User: My target is an HTH DtxR-type domain-containing protein from the Terrabacteria group, possibly just one domain of it, and my binder is a nanobody. Where do they meet?

Target: MESKKYSESLENYLEAICMHGGINVRSIDLAKQLKVSRASVNKAINTLIEEGLVEKELYGDISLTPKGKEISHKILWKHNLLKSFLINILKVEPEIANEEACGIEHSISDETGRKLEKFMEQLKTE

Starting nanobody: QVQLQESGGGLVQAGGSLRLSCAASGHTSSINTMGWFRQAPGKEREFVGAINLIDDSTSYADSVKDRFTISRDNAKNTVYLEMNNLKPEDTAVYYCAAADLGSTSPGNRFFYVYWGQGTQVTVSS

Computed backbone of the complex, before any changes:
Amino acid sequence: MESKKYSESLENYLEAICMHGGINVRSIDLAKQLKVSRASVNKAINTLIEEGLVEKELYGDISLTPKGKEISHKILWKHNLLKSFLINILKVEPEIANEEACGIEHSISDETGRKLEKFMEQLKTE
Amino acid sequence: QVQLQESGGGLVQAGGSLRLSCAASGHTSSINTMGWFRQAPGKEREFVGAINLIDDSTSYADSVKDRFTISRDNAKNTVYLEMNNLKPEDTAVYYCAAADLGSTSPGNRFFYVYWGQGTQVTVSS
């Protein structure tokens, strides 16, 4: 069964939450990282709660649910794989590679990512 | 952005010991693997060992197994390479490296995206 695909914007929030540890994450830290208003963060978090991907603690901190963690790890895995490929194989500047990985990660399937990872594992066979 | 800084390199006699440190700074919460690589003059950079920061499991290259130990300081985002029974063939520039995901192949340098500047270790006979 194919996993439900979420919008690029929602995936970026999930990724950011995971990068902050995924447990008891403050909305102000997400706002700073994503360069958006606190109101925009709150709106996205409410959508993520409706999707069962995050939950809000009693005092407003944000934590990933088990489902949210699974999806976030897949997004981060694709991001880091693409960044590593761009930097180490194609010799793209690290800042540019990070930005381009962010743009690409939402557009490739998990299967394509697995094939890219296998390809990279084989590059240093001697 | 993550910055890595190695320290603790130097000159040591064969049979001696040395401890290298690698301090990580910046957005370190996404780092899940830290590794040590080394490069001798005229040779390719080779894997020495790595630690998975999620579960503290370690792996080592066969040439250093049982002589080198990787550990970390939970409070300081610092990883150590304890090198014992050093040999002249251990002479190299030692690099600290980090990978954002813990599911990378720890010996494959192509999965590491953050690298330190290196610290020289010289083992005299």
């Amino acid at each position: 069964m194919e996993s439900k695909k979420y919008s690029e914007s929602l995936e970026n929030y999930l990724e950011a939450i995971c990068m902050h540890g995924g447990i008891n994450v403050r909305s102000i830290d997400l706002a700073k990282q994503l360069k958006v208003s606190r109101a925009s963060v709150n709106k996205a978090i409410n959508t993520l709660i409706e999707e069962g991907l995050v939950e809000k603690e009693l005092y407003g901190d944000i934590s990933l649910t088990p489902k949210g963690k699974e999806i976030s790890h897949k997004i981060l895995w694709k991001h880091n794989l693409l960044k590593s490929f761009l930097i180490n194989i194609l010799k793209v500047e690290p800042e540019i590679a990070n930005e381009e990985a962010c743009g690409i990660e939402h557009s490739i399937s998990d299967e394509t990512g697995r094939k890219l990872e296998k390809f990279m594992e084989q590059l240093k066979t001697e | 952005q993550v910055q890595l800084q190695e320290s603790g390199g130097g000159l040591v006699q064969a049979g001696g010991s040395l401890r290298l440190s690698c301090a990580a700074s910046g957005h370190t919460s996404s780092i899940n693997t830290m590794g040590w690589f080394r490069q001798a003059p005229g040779k390719e950079r080779e894997f020495v060992g790595a630690i998975n920061l999620i579960d503290d499991s370690t792996s080592y290259a066969d040439s250093v197994k049982d002589r080198f130990t990787i550990s970390r300081d939970n409070a300081k985002n610092t990883v150590y390479l304890e090198m014992n029974n050093l040999k002249p063939e251990d002479t190299a520039v030692y690099y600290c490296a980090a990978a954002d995901l813990g599911s990378t192949s720890p010996g494959n340098r192509f999965f590491y995206v953050y690298w330190g500047q290196g610290t020289q270790v010289t083992v005299s006979s």

Expert: The site is mostly helical, and the nanobody meets it through its CDR3 loop. Numbering runs sequentially along each chain, not by an antibody scheme. The target offers hydrophobic side chains such as Trp77, Leu81, Ile89 and Met120 among polar ones such as Asn80, Lys83 and Asn88. All structures and binding effects here are computed, not measured.

User: How does phenylalanine in place of the binder's Leu101 affect recognition of the target?

Expert: Predicted recognition suffers. Leu101, in CDR3, rests against the target's Leu76, Trp77 and Asn80, whereas the variant cannot be placed reliably. The ring may be too bulky there. The starting nanobody remains the working design.

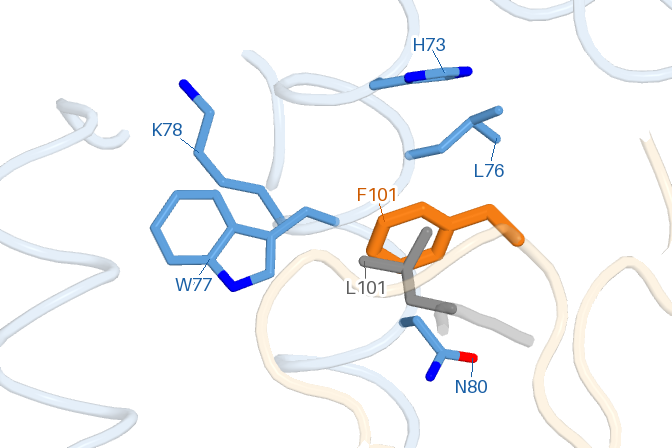
Phenylalanine (orange) in place of Leu101 (gray), with target residues including Leu76, Trp77 and Asn80 in blue. Throughout, dashed lines are the polar contacts of just the one model drawn; a bond that most other predictions lack is treated as absent in the text.

User: Is leucine in place of Ser103 a gain or a loss for binding?

Expert: A predicted gain, and this becomes the working design. The contacts don't explain it: neither residue touches the target consistently from this CDR3 position, and the binder's Ser105 loses its hydrogen bond to target Glu121.

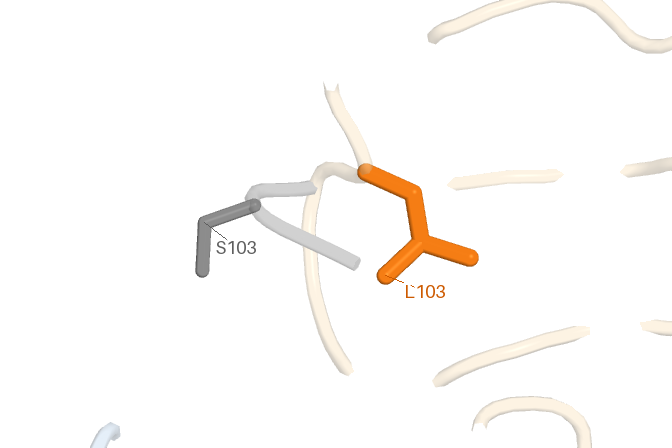
Leucine in place of Ser103, with the old binder laid onto the new pose.

User: Would lysine in place of Tyr114 strengthen the binder's grip?

Expert: No, it weakens the modelled grip, so the tyrosine stays. Tyr114, at the end of CDR3, hydrogen-bonds to target Lys83. Lysine finds no lasting contact, and its positive charge is probably unwelcome beside another lysine.

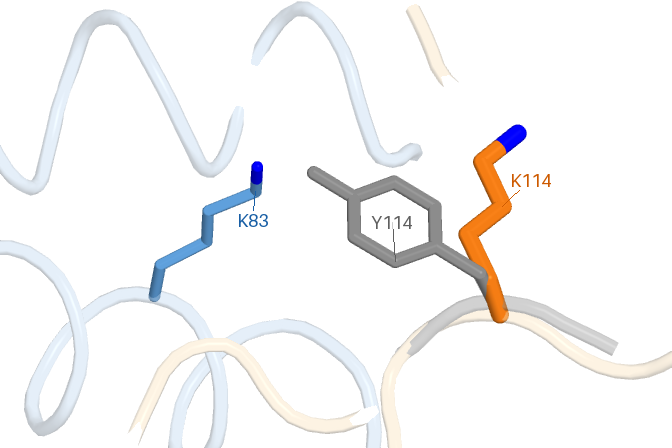
Lysine in place of Tyr114, with target Lys83.

User: Does threonine in place of Phe110 damage the interface?

Expert: Yes, binding is expected to suffer, and the mutation is dropped. This CDR3 phenylalanine lies against the target's Asn88, Ile89, Leu123 and Thr125. Threonine keeps the backbone hydrogen bond to Asn88 but packs against only Ile89 and Thr125, suggesting it is too small to cover the patch.

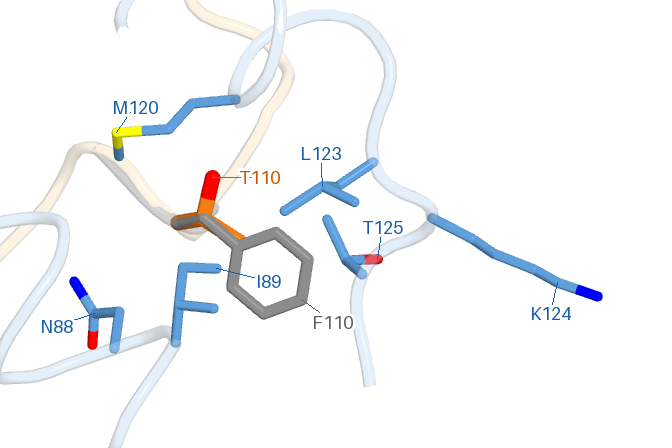
Threonine in place of Phe110, near target Asn88, Ile89, Leu123 and Thr125.

User: What happens to recognition with glutamate in place of Asp100 and valine in place of Pro106?

Expert: Predicted recognition improves, and both CDR3 mutations join the working design. Glutamate, like aspartate, touches target Asn80 and forms a salt bridge with target Lys83, while position 106 has no stable contact before or after. The contacts reveal no cause, and neither mutation can take the credit alone.

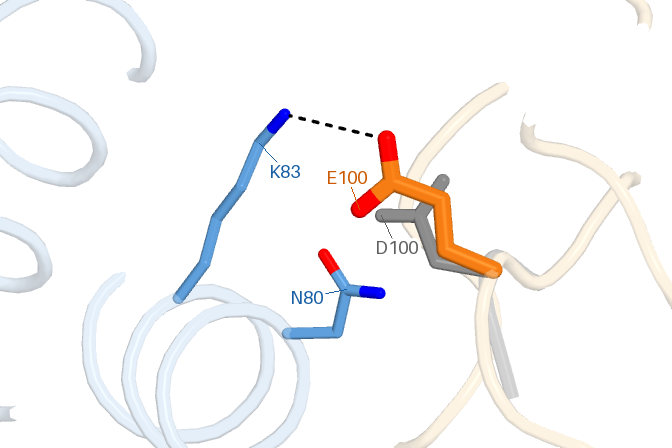
Glutamate in place of Asp100, with target Asn80 and Lys83.

User: Is a design with serine in place of Gly107 and isoleucine in place of Phe110 a gain or a loss?

Expert: A large predicted loss, so neither is kept. Position 107, in CDR3, stays out of regular contact. Ile110 retains the backbone hydrogen bond to target Asn88 but packs against only target Ile89, and the binder's Leu101 loses contact with target Asn80 and Leu81. Losing the ring plausibly hurts, though replacing a flexible glycine could also strain the loop.

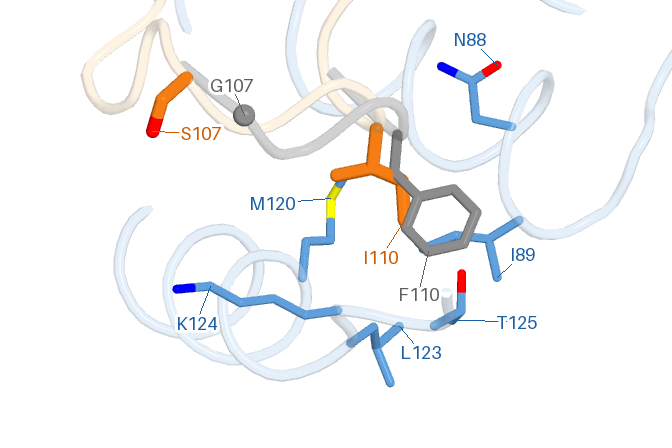
Isoleucine in place of Phe110 and serine in place of Gly107, with target Asn88, Ile89, Leu123 and Thr125.

User: Would serine in place of Glu100, with tyrosine in place of Phe111, strengthen the grip?

Expert: No, the computed grip is far weaker, and the working design stands. Glu100 forms the salt bridge with target Lys83, and Phe111, also in CDR3, lies against target Glu117, Met120 and Glu121. The variant has no dependable pose. Removing the charge, pushing a hydroxyl into a packed spot, or both could be responsible.

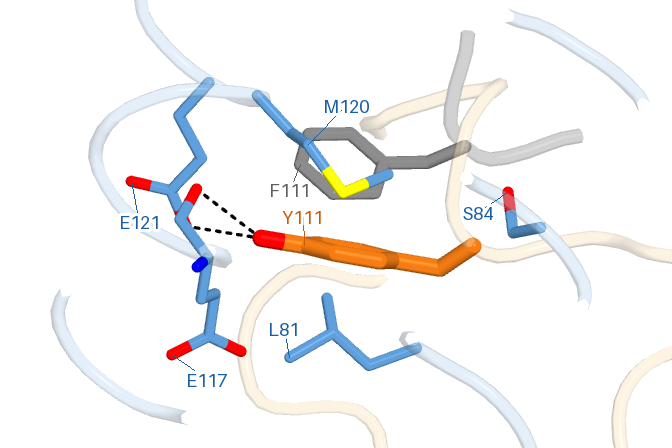
Tyrosine in place of Phe111, near target Leu81, Glu117, Met120 and Glu121.

User: Does methionine in place of Asn108 harm the interface?

Expert: Yes, predicted binding suffers badly, so the asparagine stays. From CDR3, Asn108 hydrogen-bonds to the backbone of target Met120. A methionine side chain cannot donate that bond, which may be why no convincing bound arrangement emerges.

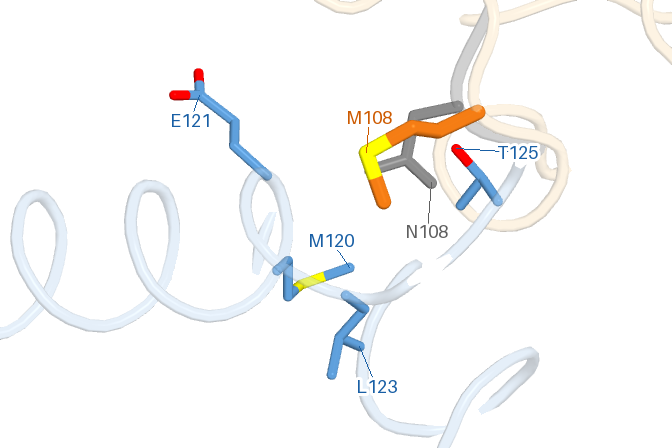
Methionine in place of Asn108, laid onto the earlier design's pose, near target Met120, Glu121 and Leu123.

User: How does leucine in place of Ala99 affect recognition?

Expert: Recognition improves in the prediction, and Leu99 enters the working design. Neither residue holds a target contact from this CDR3 position, so the effect is presumably indirect. Elsewhere in the binder, Ser29 gains a hydrogen bond to the backbone of target Met19, and framework Glu44 meets target Thr125. Binder Leu101 trades target Asn80 and Leu81 for Leu76, while binder Phe110 stops packing against target Asn88.

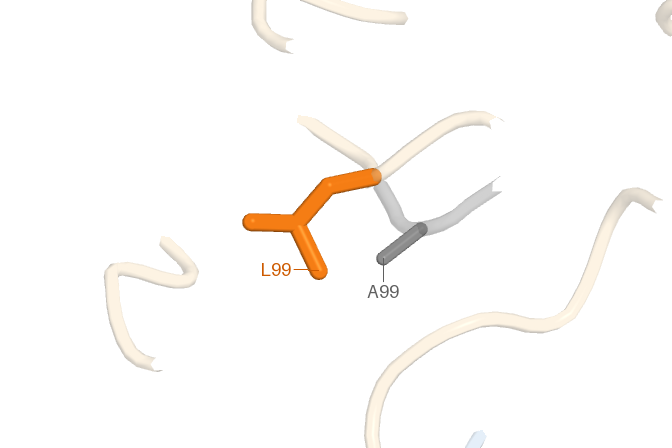
Leucine in place of the binder's Ala99.

User: Is alanine in place of Thr33 a gain or a loss?

Expert: Seemingly neither; the prediction is a wash. This CDR1 position has no persistent target contact either way. The binder's Glu44 and Phe110 both lose touch with target Thr125 at little apparent cost. The working design keeps threonine.

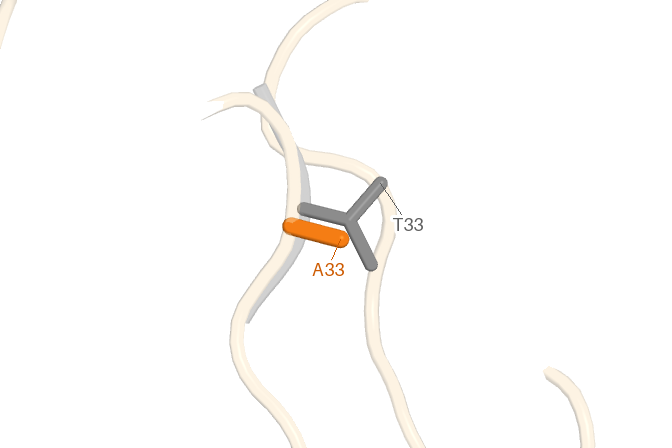
Alanine in place of the binder's Thr33.

User: Would alanine in place of Leu103, with tyrosine in place of Phe110, tighten the grip?

Expert: No, it is predicted to loosen, and neither is adopted. In the working design, Leu103 now rests against target Asn80 and Leu81, contacts that alanine gives up. Tyr110 keeps most of phenylalanine's contacts but loses target Thr125. Among other shifts, binder Thr104 gains a hydrogen bond to target Glu117, while binder Ser105 loses its restored bond to target Glu121. Reduced packing at either mutated position could explain the loss.

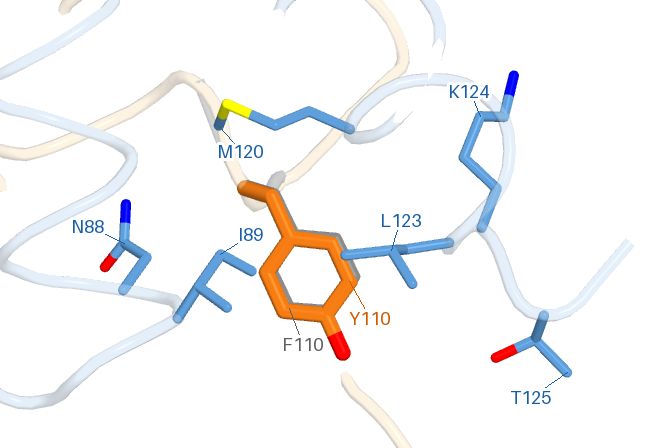
Tyrosine in place of Phe110, near target Asn88, Ile89, Leu123 and Thr125.

User: Do isoleucine in place of Leu103 and valine in place of Phe111 damage the interface?

Expert: Yes, modelled binding suffers greatly, so both are discarded. Ile103 loses leucine's hold on target Asn80 and Leu81. Val111 only grazes Leu81, whereas phenylalanine covers target Glu117, Met120 and Glu121. The binder also shifts, and its Ser29 loses the bond to target Met19. These beta-branched side chains may fit poorly, but their effects cannot be separated.

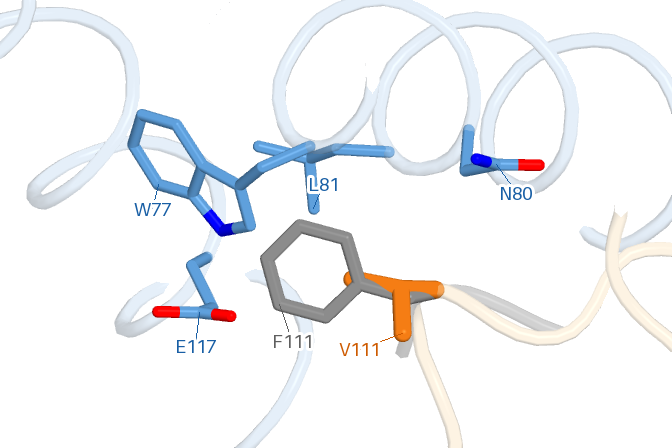
Valine in place of Phe111, with the old binder laid onto the new pose, near target Trp77, Asn80, Leu81 and Glu117.

User: What does phenylalanine in place of Gly102 do to recognition?

Expert: Computed recognition improves, and Phe102 joins the working design. The CDR3 glycine just brushes target Trp77, while the ring settles against the target's Cys18, His73, Leu76 and Trp77. Covering this largely hydrophobic patch probably outweighs two losses at target Lys83: packing from binder Glu100 and the hydrogen bond from binder Tyr114.

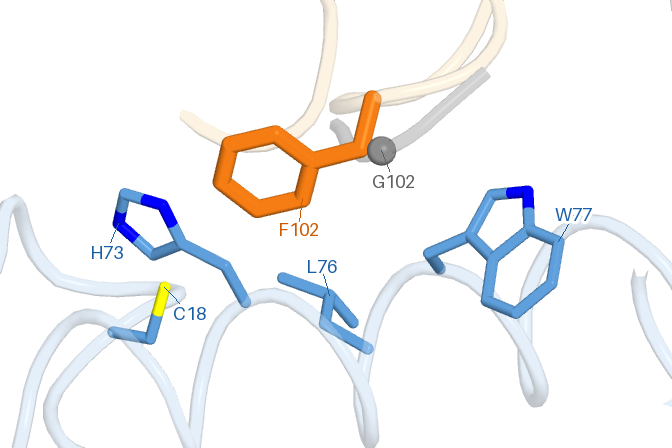
Phenylalanine in place of Gly102, with target Cys18, His73, Leu76 and Trp77.

User: Is aspartate in place of Glu100 a gain or a loss?

Expert: Neither, by the prediction, so glutamate stays. Both acids touch target Asn80 and pair with target Lys83, and binder Tyr114 regains its bond to that lysine. Side-chain length seems to matter little here when the charge is preserved.

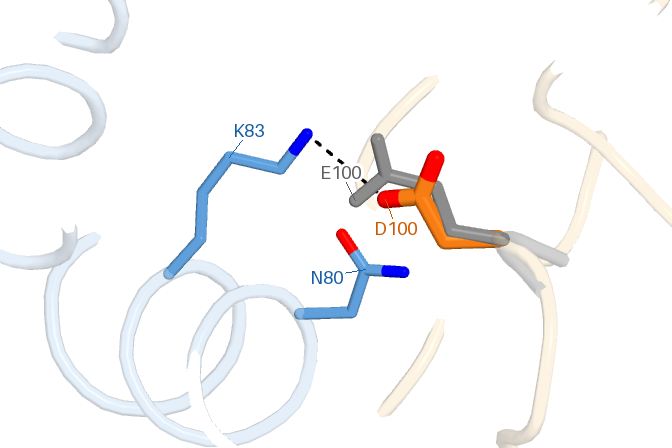
Aspartate in place of Glu100, with target Asn80 and Lys83.

User: Would glutamate in place of Arg109 strengthen the grip?

Expert: No, predicted binding stays roughly where it is, and arginine remains. This CDR3 arginine leans on target Thr125, whereas glutamate only skims target Asn88. Binder Glu100 and Tyr114 recover their lost contacts with target Lys83, and binder Asn108 reaches target Lys124, which may compensate.

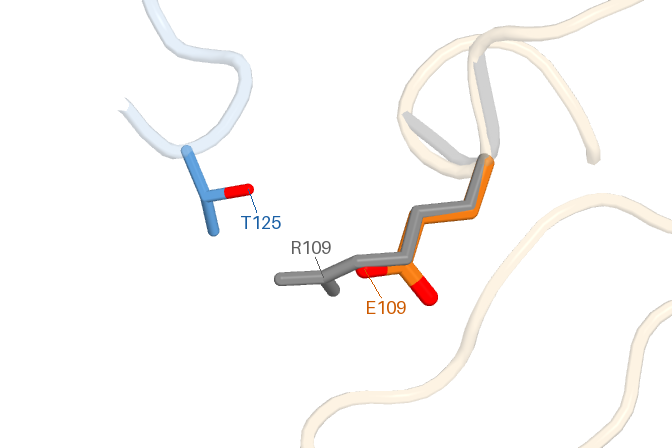
Glutamate in place of Arg109, with target Thr125.

User: Does isoleucine in place of Ser29 damage the interface?

Expert: No, binding is expected to hold about level. Ser29, in CDR1, now makes only glancing contact with target Met19. Isoleucine sits against target His20, and binder Phe110 picks up target Lys124. The added contacts bring no clear benefit, so the working design is unchanged.

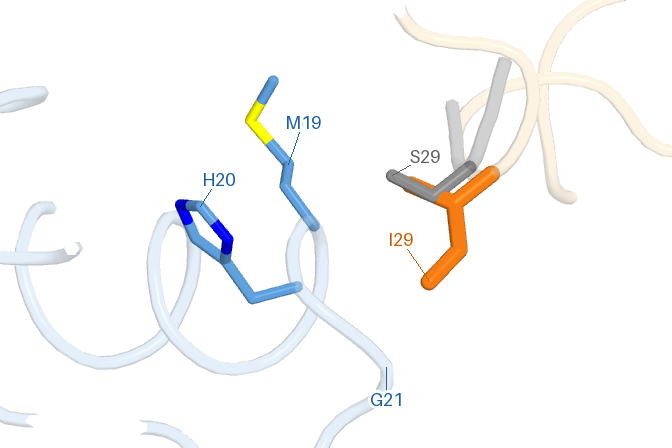
Isoleucine in place of Ser29, with target Met19, His20 and Gly21.

User: How do aspartate in place of Arg109 and tyrosine in place of Phe111 affect recognition?

Expert: Predicted recognition suffers severely, and neither is carried forward. Arg109 touches target Thr125, and Phe111 nestles among target Leu81, Glu117, Met120 and Glu121, but the variant's placement is uncertain. Since position 109 tolerates glutamate and both designs containing Tyr111 fare badly, the added hydroxyl is the likelier cause, though no design tests it alone.

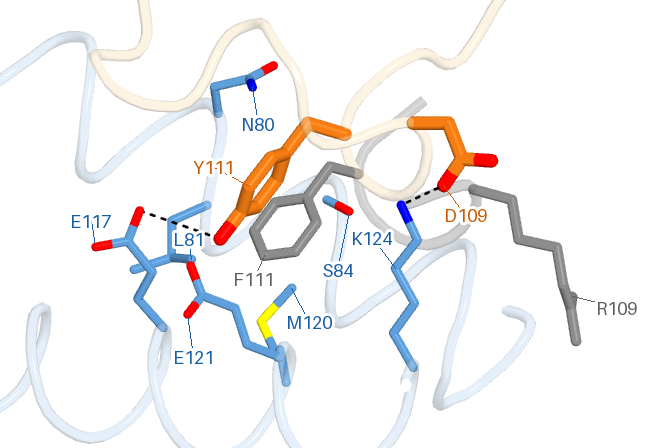
Tyrosine in place of Phe111 and aspartate in place of Arg109, with target Leu81, Glu117, Met120 and Glu121.

User: Is phenylalanine in place of Leu103, with asparagine in place of Phe110, a gain or a loss?

Expert: A predicted loss, so the working design stands. Phe103 adds target Trp77 to leucine's contacts. Asn110 keeps its hold on target Asn88 and Ile89, but swaps the ring's other packing for hydrogen bonds to target Thr125 and the backbones of Met120 and Leu123. Binder Asn108 moves its bond from target Met120 to Glu121, binder Ser105 loses its bond to Glu121, and binder Phe111 leaves target Leu81. The new polar bonds may not repay the lost packing, though either mutation could be at fault.

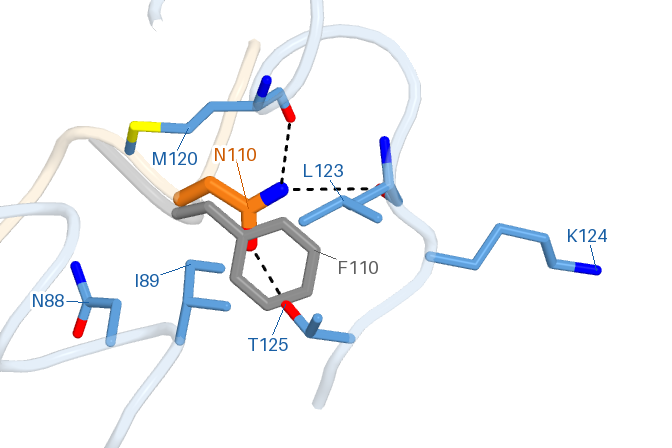
Asparagine in place of Phe110, near target Asn88, Ile89, Met120, Leu123 and Thr125.

User: Which design is best overall?

Expert: The one carrying Leu99, Glu100, Phe102, Leu103 and Val106, all in CDR3. It is predicted to bind far better than the starting nanobody, and its interface is modelled with confidence.

Final nanobody: QVQLQESGGGLVQAGGSLRLSCAASGHTSSINTMGWFRQAPGKEREFVGAINLIDDSTSYADSVKDRFTISRDNAKNTVYLEMNNLKPEDTAVYYCAALELFLTSVGNRFFYVYWGQGTQVTVSS

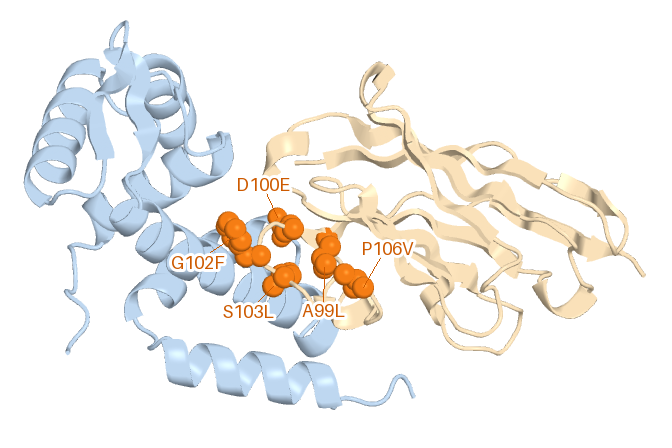
The final complex, with the target pale blue, the binder pale orange and side chains that differ from the start as orange spheres.

User: So what does this target want from a binder?

Expert: The predictions favor hydrophobic CDR3 side chains spread across the site: Phe102 on the target's Cys18, His73, Leu76 and Trp77, flanked by leucines at 101 and 103; Phe110 on target Ile89, Leu123 and Thr125; and Phe111 on target Leu81, Glu117, Met120 and Glu121. They also favor polar anchors, namely either acid at 100 for target Lys83 and Asn108 for the backbone of target Met120, while the binder's backbone at 110 and 112 bonds to target Asn88. Leucine at 99 appears to help indirectly.

They disfavor phenylalanine at 101, methionine at 108 and lysine at 114. Every design replacing Phe110 or Phe111 also has poorer predicted binding, although most carry a second mutation, so both rings are best kept. Binder positions 29, 33 and 109 look more forgiving, at least for alterations like the single mutations tried there.